The starting design was a nanobody directed at an ArsC family protein from Pseudomonadota.

Target sequence: MKGAFLLCFTASKHKEIAALITVYGIKNCDTIKKARNWLSDNDIEYRFHDFRADGLDAATIELWIAQAGWETVLNRRGTTWRKLDPSIQEATTSDNVAALLAEHPAMIKRPVLDNDGVITIGFKAEQYQTIFN

Starting nanobody: EVQLVESGGGLVQPGGSLTLSCAASGFTISTFNMAWYRQAPGKKRELVAGIESGGGTHYMDSVKGRFTISRDNAKNSVYLQMNSLRAEDTAVYYCAATLIGPDTGLILAEYWGQGTLVTVSS

A model of the two together, with the target as the first chain:
């Protein structure tokens, strides 16, 4: 963060974390490991949020969709999506997809990087360099 | 030069209404996801409402039913209608535009306005 005018910090004592950066995903995913290694190698403090161990509600996913778009957040290439009832697939829209993803987090493209409210989907080292340069 | 310019902020009593406007120049908003963020002093910036390039709208829980986001691609503008305002809605409101690569999900362009202050006080 290059001293952006939108710097936030939490007030007060012992809110657990002062970090503004959260990486969301599934612990043992290769792309998650790459993103976490990149952040650590660049001395960037972050929290990791595991979809399964830490939970994920539809309200959080809704905010990701609001920024990135529902088709960007939804992974249609995996077996979880392909095994859904075709009527559910056909009925999926921006209005209902957050609830579906909360039920099936494996269909969320990952990692999701939350950098002070700004969401990035996926990992590319070049993009992370731009974000944190 | 790319710009997003917010307007319509001001002082309003609880229960009142305001309309925020965001005018874009230097690019066309039609393929962008557009959003309003807000930041109160000492607080984390939070996304308030978003409208996808395809028209889908999304809201944070605390503003659902009170706020409405809309876009007018012909006027290159985005709006936030804020009704039933509460003291906790007091913040600087920012307009943001994001162009996402449809195949990759990567941010191809991201633009921010300078913000407009909304104060809800009796």
């Amino acid at each position: 963060m290059k001293g952006a005018f939108l710097l936030c910090f939490t007030a007060s004592k012992h809110k657990e974390i002062a970090a503004l950066i959260t990486v969301y995903g599934i612990k043992n995913c290769d792309t998650i490991k790459k993103a976490r290694n990149w952040l650590s190698d660049n001395d960037i403090e972050y929290r990791f949020h595991d979809f399964r161990a830490d939970g994920l509600d539809a309200a959080t996913i809704e905010l990701w969709i609001a920024q990135a778009g529902w088709e960007t957040v939804l992974n249609r290439r995996g077996t979880t999506w392909r095994k859904l009832d075709p009527s559910i697939q056909e009925a999926t829209t921006s209005d209902n997809v957050a609830a579906l993803l909360a039920e099936h987090p494996a269909m969320i493209k990952r990692p999701v990087l939350d950098n002070d409210g700004v969401i990035t989907i996926g990992f590319k080292a070049e993009q992370y360099q731009t974000i944190f340069n | 030069e790319v710009q997003l310019v917010e307007s319509g902020g001001g002082l309003v009593q609880p229960g009142g209404s305001l309309t925020l406007s965001c005018a874009a120049s230097g690019f066309t908003i039609s393929t962008f996801n557009m959003a309003w963020y807000r930041q109160a002093p000492g607080k984390k910036r939070e996304l308030v409402a978003g409208i996808e390039s395809g028209g889908g709208t999304h809201y944070m829980d605390s503003v659902k039913g009170r706020f409405t986001i809309s876009r007018d691609n012909a006027k290159n503008s985005v709006y936030l209608q804020m009704n039933s305002l509460r003291a906790e809605d007091t913040a600087v409101y920012y307009c943001a535009a994001t162009l996402i690569g449809p195949d990759t999900g990567l941010i191809l362009a991201e633009y921010w306005g300078q913000g407009t202050l909304v104060t809800v006080s009796s």

All structures and binding outcomes described here came from computation, and none was measured. Residues are numbered sequentially along each chain, not by an antibody scheme.

The nanobody sat against the target's largely helical stretch from Glu62 to Thr72. In its CDR2 loop, His58 hydrogen-bonded to target Glu62, and Glu52 to the backbone of target Trp70. Asn33 of CDR1 and framework residues Tyr37 and Leu47 gathered around target Gln67. Elsewhere in the framework, Arg45 formed a salt bridge with target Asp116, and Trp112 rested on target Val118. CDR3 reached the target's Ala68, Thr72, Lys124 and Gln127. This nanobody served as the first working design, the best so far, on which each mutation was made and against which it was judged.

## Design 1: Gly50→Tyr

Gly50 in the binder's CDR2, which only grazed target Ala66, became tyrosine. The variant was predicted to bind far more weakly. It could not be placed reliably on the target, so its contacts were unknown, but a large ring probably lacked room where glycine had no side chain.

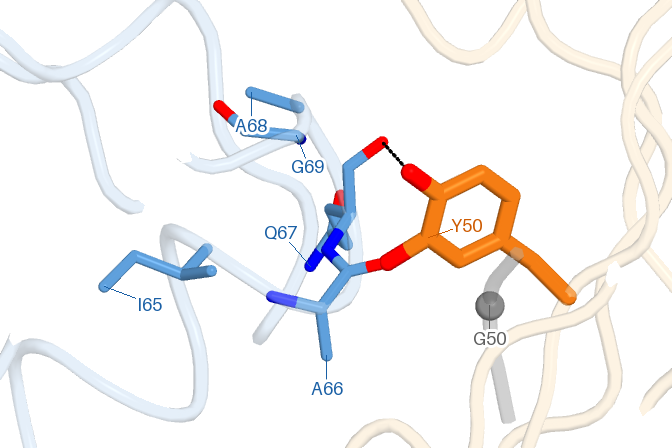
Gly50→Tyr, with the old residue in gray, the new side chain in orange and target residues Ile65 to Gly69 in blue. Here and below, any dashes link polar atoms that lie close in one sampled model; the description keeps to bonds found in a majority of the models.

## Design 2: His58→Met

The binder's His58, which bonded to target Glu62 and packed against it, Ile65, Ala66 and Ser94, was changed to methionine. By the score, the result was far inferior. No dependable pose emerged. Methionine offers neither a ring nor a side-chain hydrogen-bond donor, and either loss may have mattered.

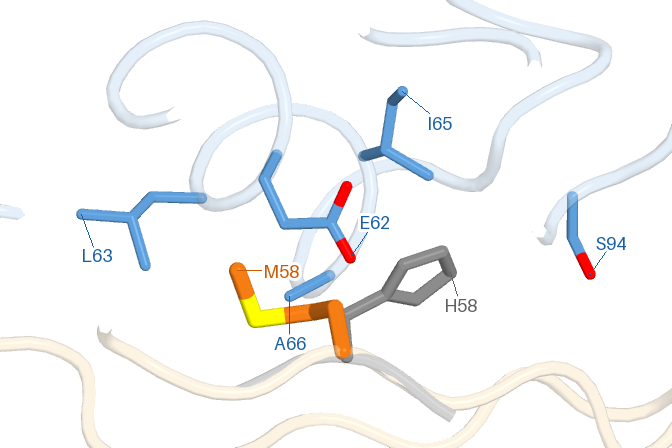
His58→Met, overlaid on the working design's pose beside target Glu62, Ile65, Ala66 and Ser94.

## Design 3: Leu106→Ser

Serine replaced Leu106 of CDR3, which had lain against target Lys124 and Gln127. Predicted binding was weaker, and the binder's placement became uncertain. Lysine and glutamine have carbon stems beneath their polar tips, which leucine could presumably cover better than a small, polar serine.

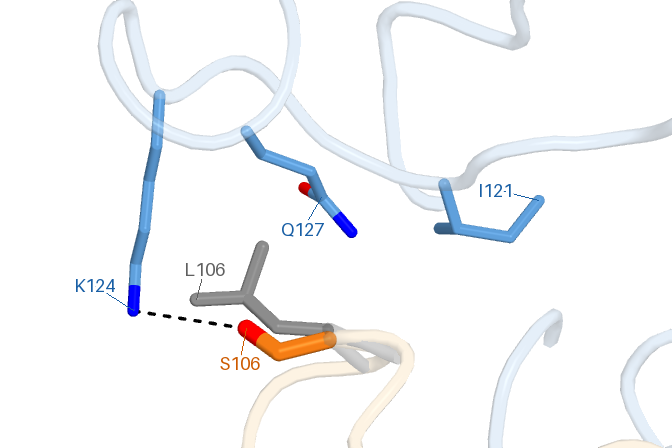
Leu106→Ser near target Ile121, Lys124 and Gln127.

## Design 4: Glu52→Ile

Glu52 of CDR2, which touched target Gly69 and Trp70 and bonded to the latter's backbone, was mutated to isoleucine. This design scored far below the working design and had no reliable pose. A hydrocarbon side chain cannot accept a hydrogen bond, so the mutation likely removed an anchor.

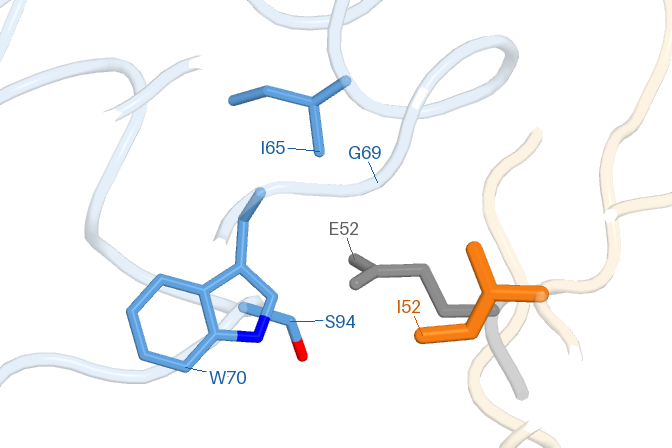
Glu52→Ile among target Ile65, Gly69, Trp70 and Ser94.

## Design 5: His58→Tyr

Tyrosine took the place of the binder's His58, the partner of target Glu62. Much weaker binding was predicted, with no trustworthy arrangement of the complex. Tyrosine has both a ring and a donor, but its hydroxyl lies farther out than histidine's nitrogens, perhaps too far for this site.

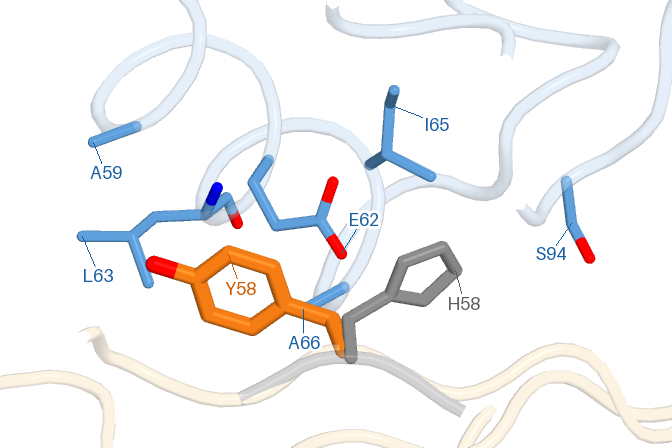
His58→Tyr, superimposed on the working design's pose near target Glu62, Ile65, Ala66 and Ser94.

## Design 6: Glu52→Leu

The binder's Glu52, beside target Gly69 and Trp70, was exchanged for leucine. The variant was far inferior by the score, and its position was unresolved. Two differently branched hydrophobic residues had now fared alike, which pointed to the missing carboxylate more than to shape.

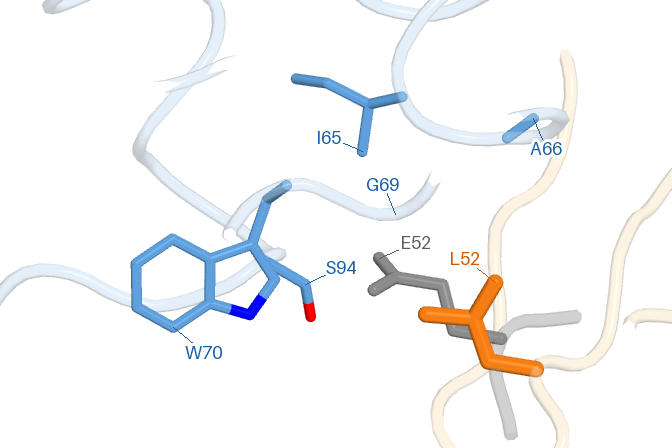
Glu52→Leu with target Ile65, Ala66, Gly69, Trp70 and Ser94.

## Design 7: His58→Arg

Arginine was substituted for the binder's His58, opposite the acidic target Glu62. The design was predicted to bind far more weakly and gave no credible pose. A complementary charge was apparently not enough, possibly because the long side chain could not reproduce histidine's compact fit.

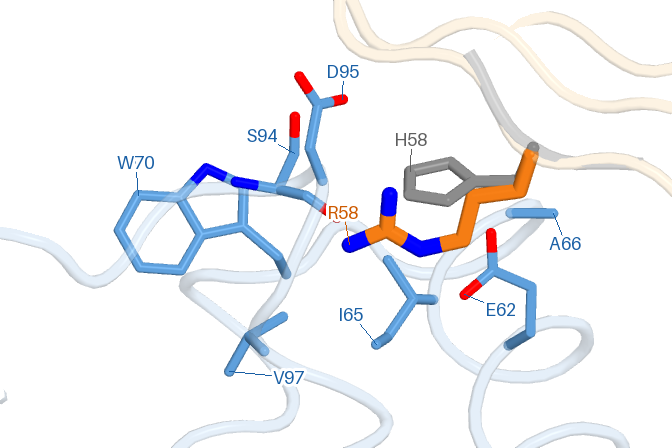
His58→Arg, laid over the working design's pose with target residues including Glu62, Ile65, Trp70 and Asp95.

## Design 8: Tyr59→Leu

Tyr59 of CDR2, in only glancing contact with target Glu62 and Leu63, became leucine. This was inferior by the score, and the complex could not be modelled with confidence. Such light contacts did not explain the loss, although tyrosine may have supported the binder's own structure near His58.

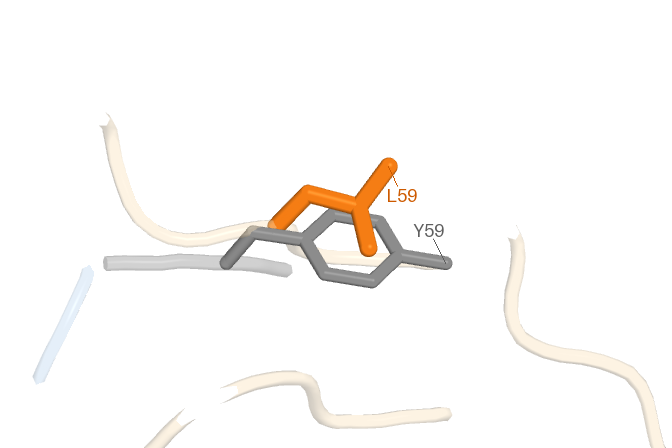
Tyr59→Leu, with no target residue close enough to be drawn.

## Design 9: His58→Phe

The binder's His58, nestled against target Glu62, Ile65, Ala66 and Ser94, was changed to phenylalanine. Predicted binding fell sharply, leaving no reliable contacts to inspect. Phenylalanine keeps a flat ring but is larger and lacks the nitrogens, suggesting that aromatic packing alone was insufficient.

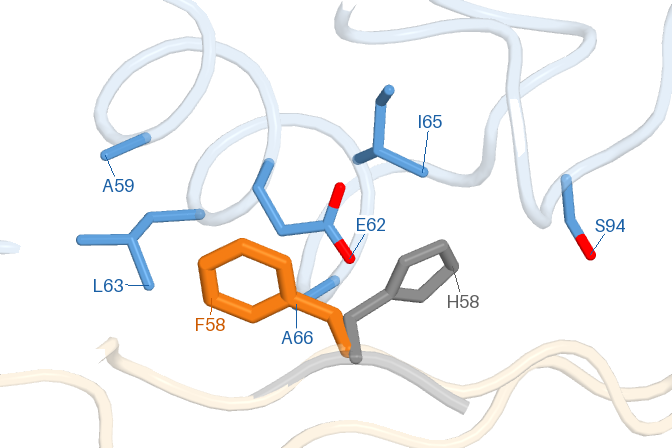
His58→Phe, overlaid on the working design's pose next to target Glu62, Ile65, Ala66 and Ser94.

## Design 10: Ile100→Val

Ile100 of CDR3, resting on target Ala68 and Thr72, was shortened by one carbon to valine. The variant was predicted to bind more tightly and became the working design. Valine touched the same target residues, while the salt bridge from binder Arg45 to target Asp116 disappeared. These contacts did not account for the gain.

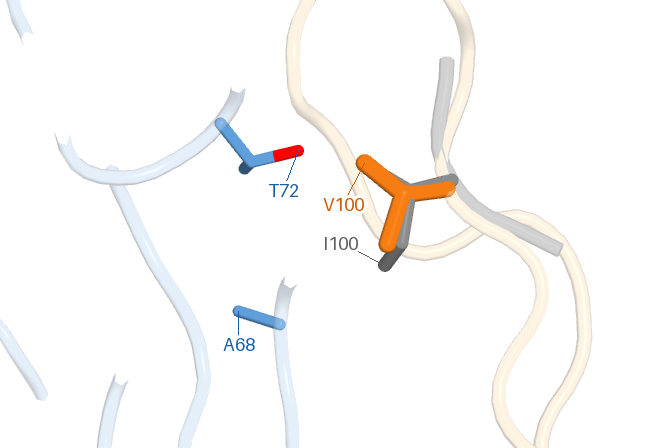
Ile100→Val beside target Ala68 and Thr72.

## Design 11: Gly50→Phe

With Val100 carried forward, phenylalanine replaced the binder's Gly50, which had just brushed target Ala66. The result was far inferior by the score and lacked a dependable pose. As with tyrosine, the likeliest cause was too much bulk close to the target helix.

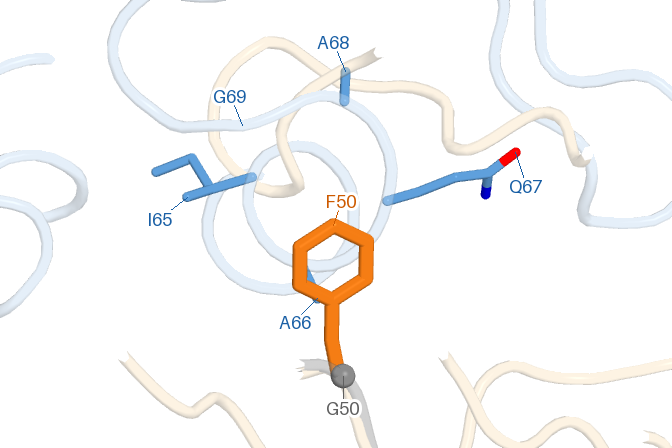
Gly50→Phe, superimposed on the working design's pose alongside target Ile65 to Gly69.

## Design 12: His58→Asn

The binder's His58, hydrogen-bonded to target Glu62, was mutated to asparagine. Binding was predicted to be much weaker, and the placement was again uncertain. Asparagine can sometimes mimic histidine's hydrogen bonding but offers less surface. Together, the substitutions here suggested that ring shape and a well-placed polar group were both needed.

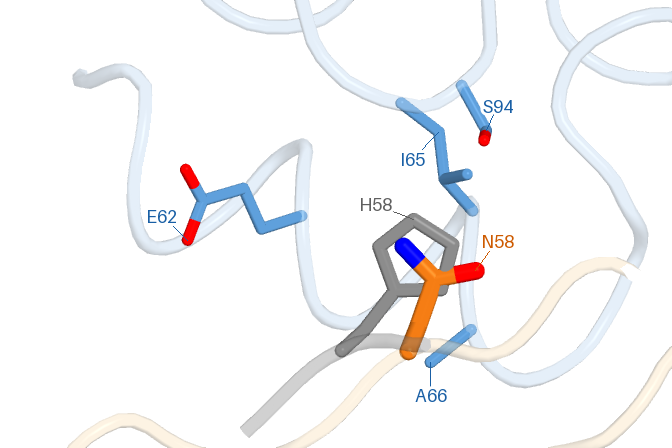
His58→Asn near target Glu62, Ile65, Ala66 and Ser94.

## Design 13: Thr98→Phe

Thr98 of CDR3, which scarcely reached target Gln67, became phenylalanine. This variant was predicted to bind far more tightly and took over as the working design. The ring packed against target Gln67, as binder Asn33 now did too. Binder Tyr37 also gained packing and a hydrogen bond with the backbone of target Gly117. The larger side chain probably filled space that threonine had left open and helped its neighbours settle.

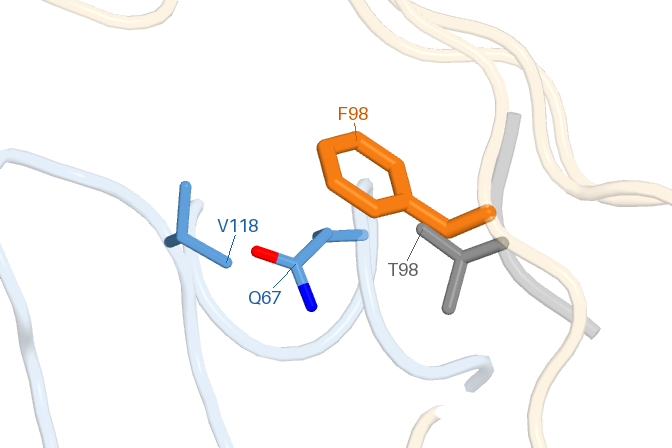
Thr98→Phe with target Gln67 and Val118.

## Design 14: Glu110→Asp

In the binder carrying Phe98 and Val100, aspartate replaced Glu110 of CDR3, which had lightly touched target Val118. By the score, this design was inferior. Asp110 made no consistent target contact, and the binder shifted. Its Tyr37 lost hold of target Gly117, and its Arg45 lost a hydrogen bond to the backbone of target Asp116. Since the charge was unchanged, side-chain length seemed to matter for how the nearby framework sat.

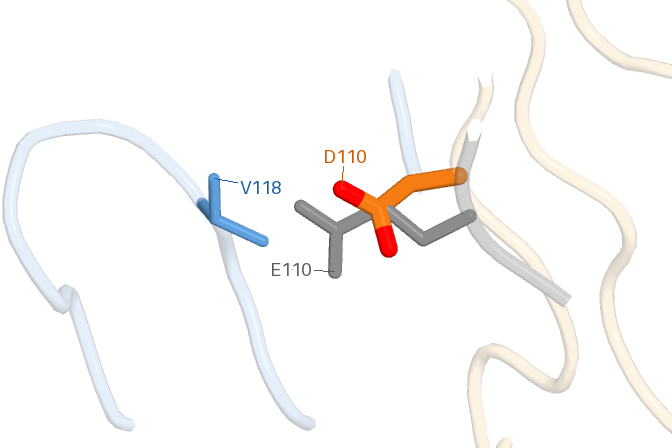
Glu110→Asp beside target Val118.

## Design 15: Val100→Ile

The binder's Val100, now only skimming target Gln67, Ala68 and Thr72, was returned to isoleucine with Phe98 retained. The result was superior by the score and became the working design. Ile100 packed against target Ala68 and Thr72, although binder Asn33 lost its packing with target Gln67. The preference seen in Design 10 had reversed, perhaps because Phe98 seated the loop so that the extra carbon became useful. A comparison made in one background need not hold in another.

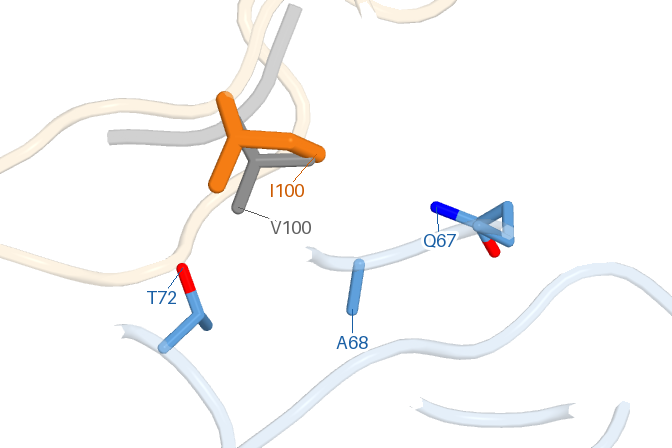
Val100→Ile near target Gln67, Ala68 and Thr72.

## Design 16: Pro102→Val

Pro102 of CDR3, which had no persistent contact with the target, was changed to valine. Predicted binding was essentially unchanged, and the mutation was not kept. Val102 lay against target Glu71, and its backbone hydrogen-bonded to target Lys109. Any benefit from these contacts may have been offset by losing proline's rigidity.

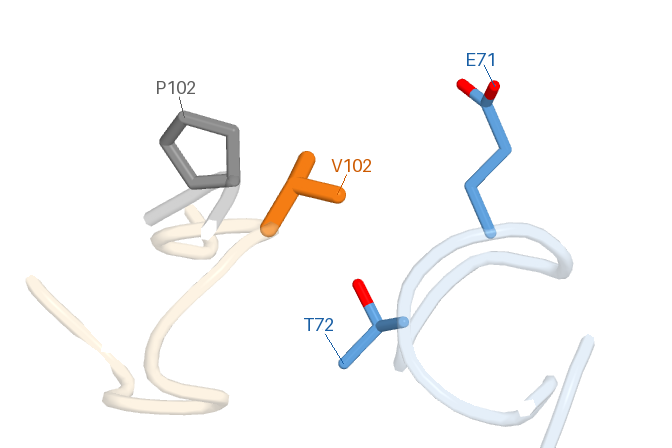
Pro102→Val beside target Glu71 and Thr72.

## The best design and what the target favored

The best overall was Design 15: EVQLVESGGGLVQPGGSLTLSCAASGFTISTFNMAWYRQAPGKKRELVAGIESGGGTHYMDSVKGRFTISRDNAKNSVYLQMNSLRAEDTAVYYCAAFLIGPDTGLILAEYWGQGTLVTVSS

It differed from the start only by Thr98→Phe, yet it was predicted to bind far more tightly, and its interface was modelled with confidence.

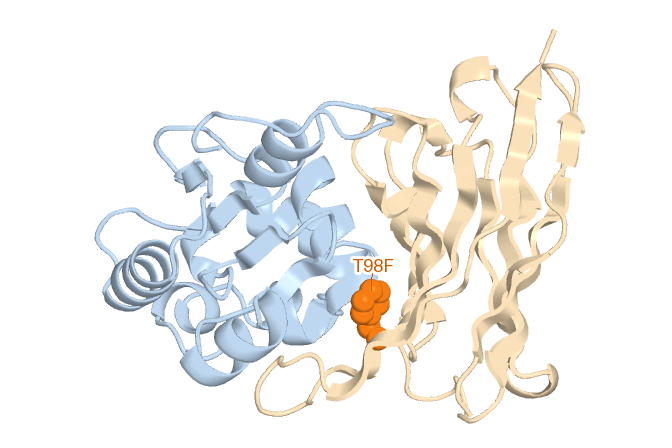
The whole final complex, with the target in pale blue, the binder in pale orange and the Thr98→Phe side chain as orange spheres.

The predictions favored a binder with precise polar contacts in CDR2: histidine at 58 against target Glu62 and its neighbours, and glutamate at 52 against the backbone of target Trp70. In CDR3 they favored hydrophobic packing, with phenylalanine at 98 over target Gln67 and Val118, leucine at 106 on target Gln127 and, once Phe98 was present, isoleucine at 100 on target Ala68 and Thr72. The binder's Asn33, Tyr37, Lys44, Arg45, Leu47 and Trp112 completed the modelled interface, but they were never varied.

The predictions weighed most heavily against an aromatic ring at binder position 50, an aliphatic side chain at 52 and every tested replacement for His58. They also disfavored serine at 106, leucine at 59 and aspartate at 110. Light contact with the target did not mean that a position was free to change: phenylalanine greatly strengthened predicted binding at 98 and greatly weakened it at 50, most likely because only one site had room for it.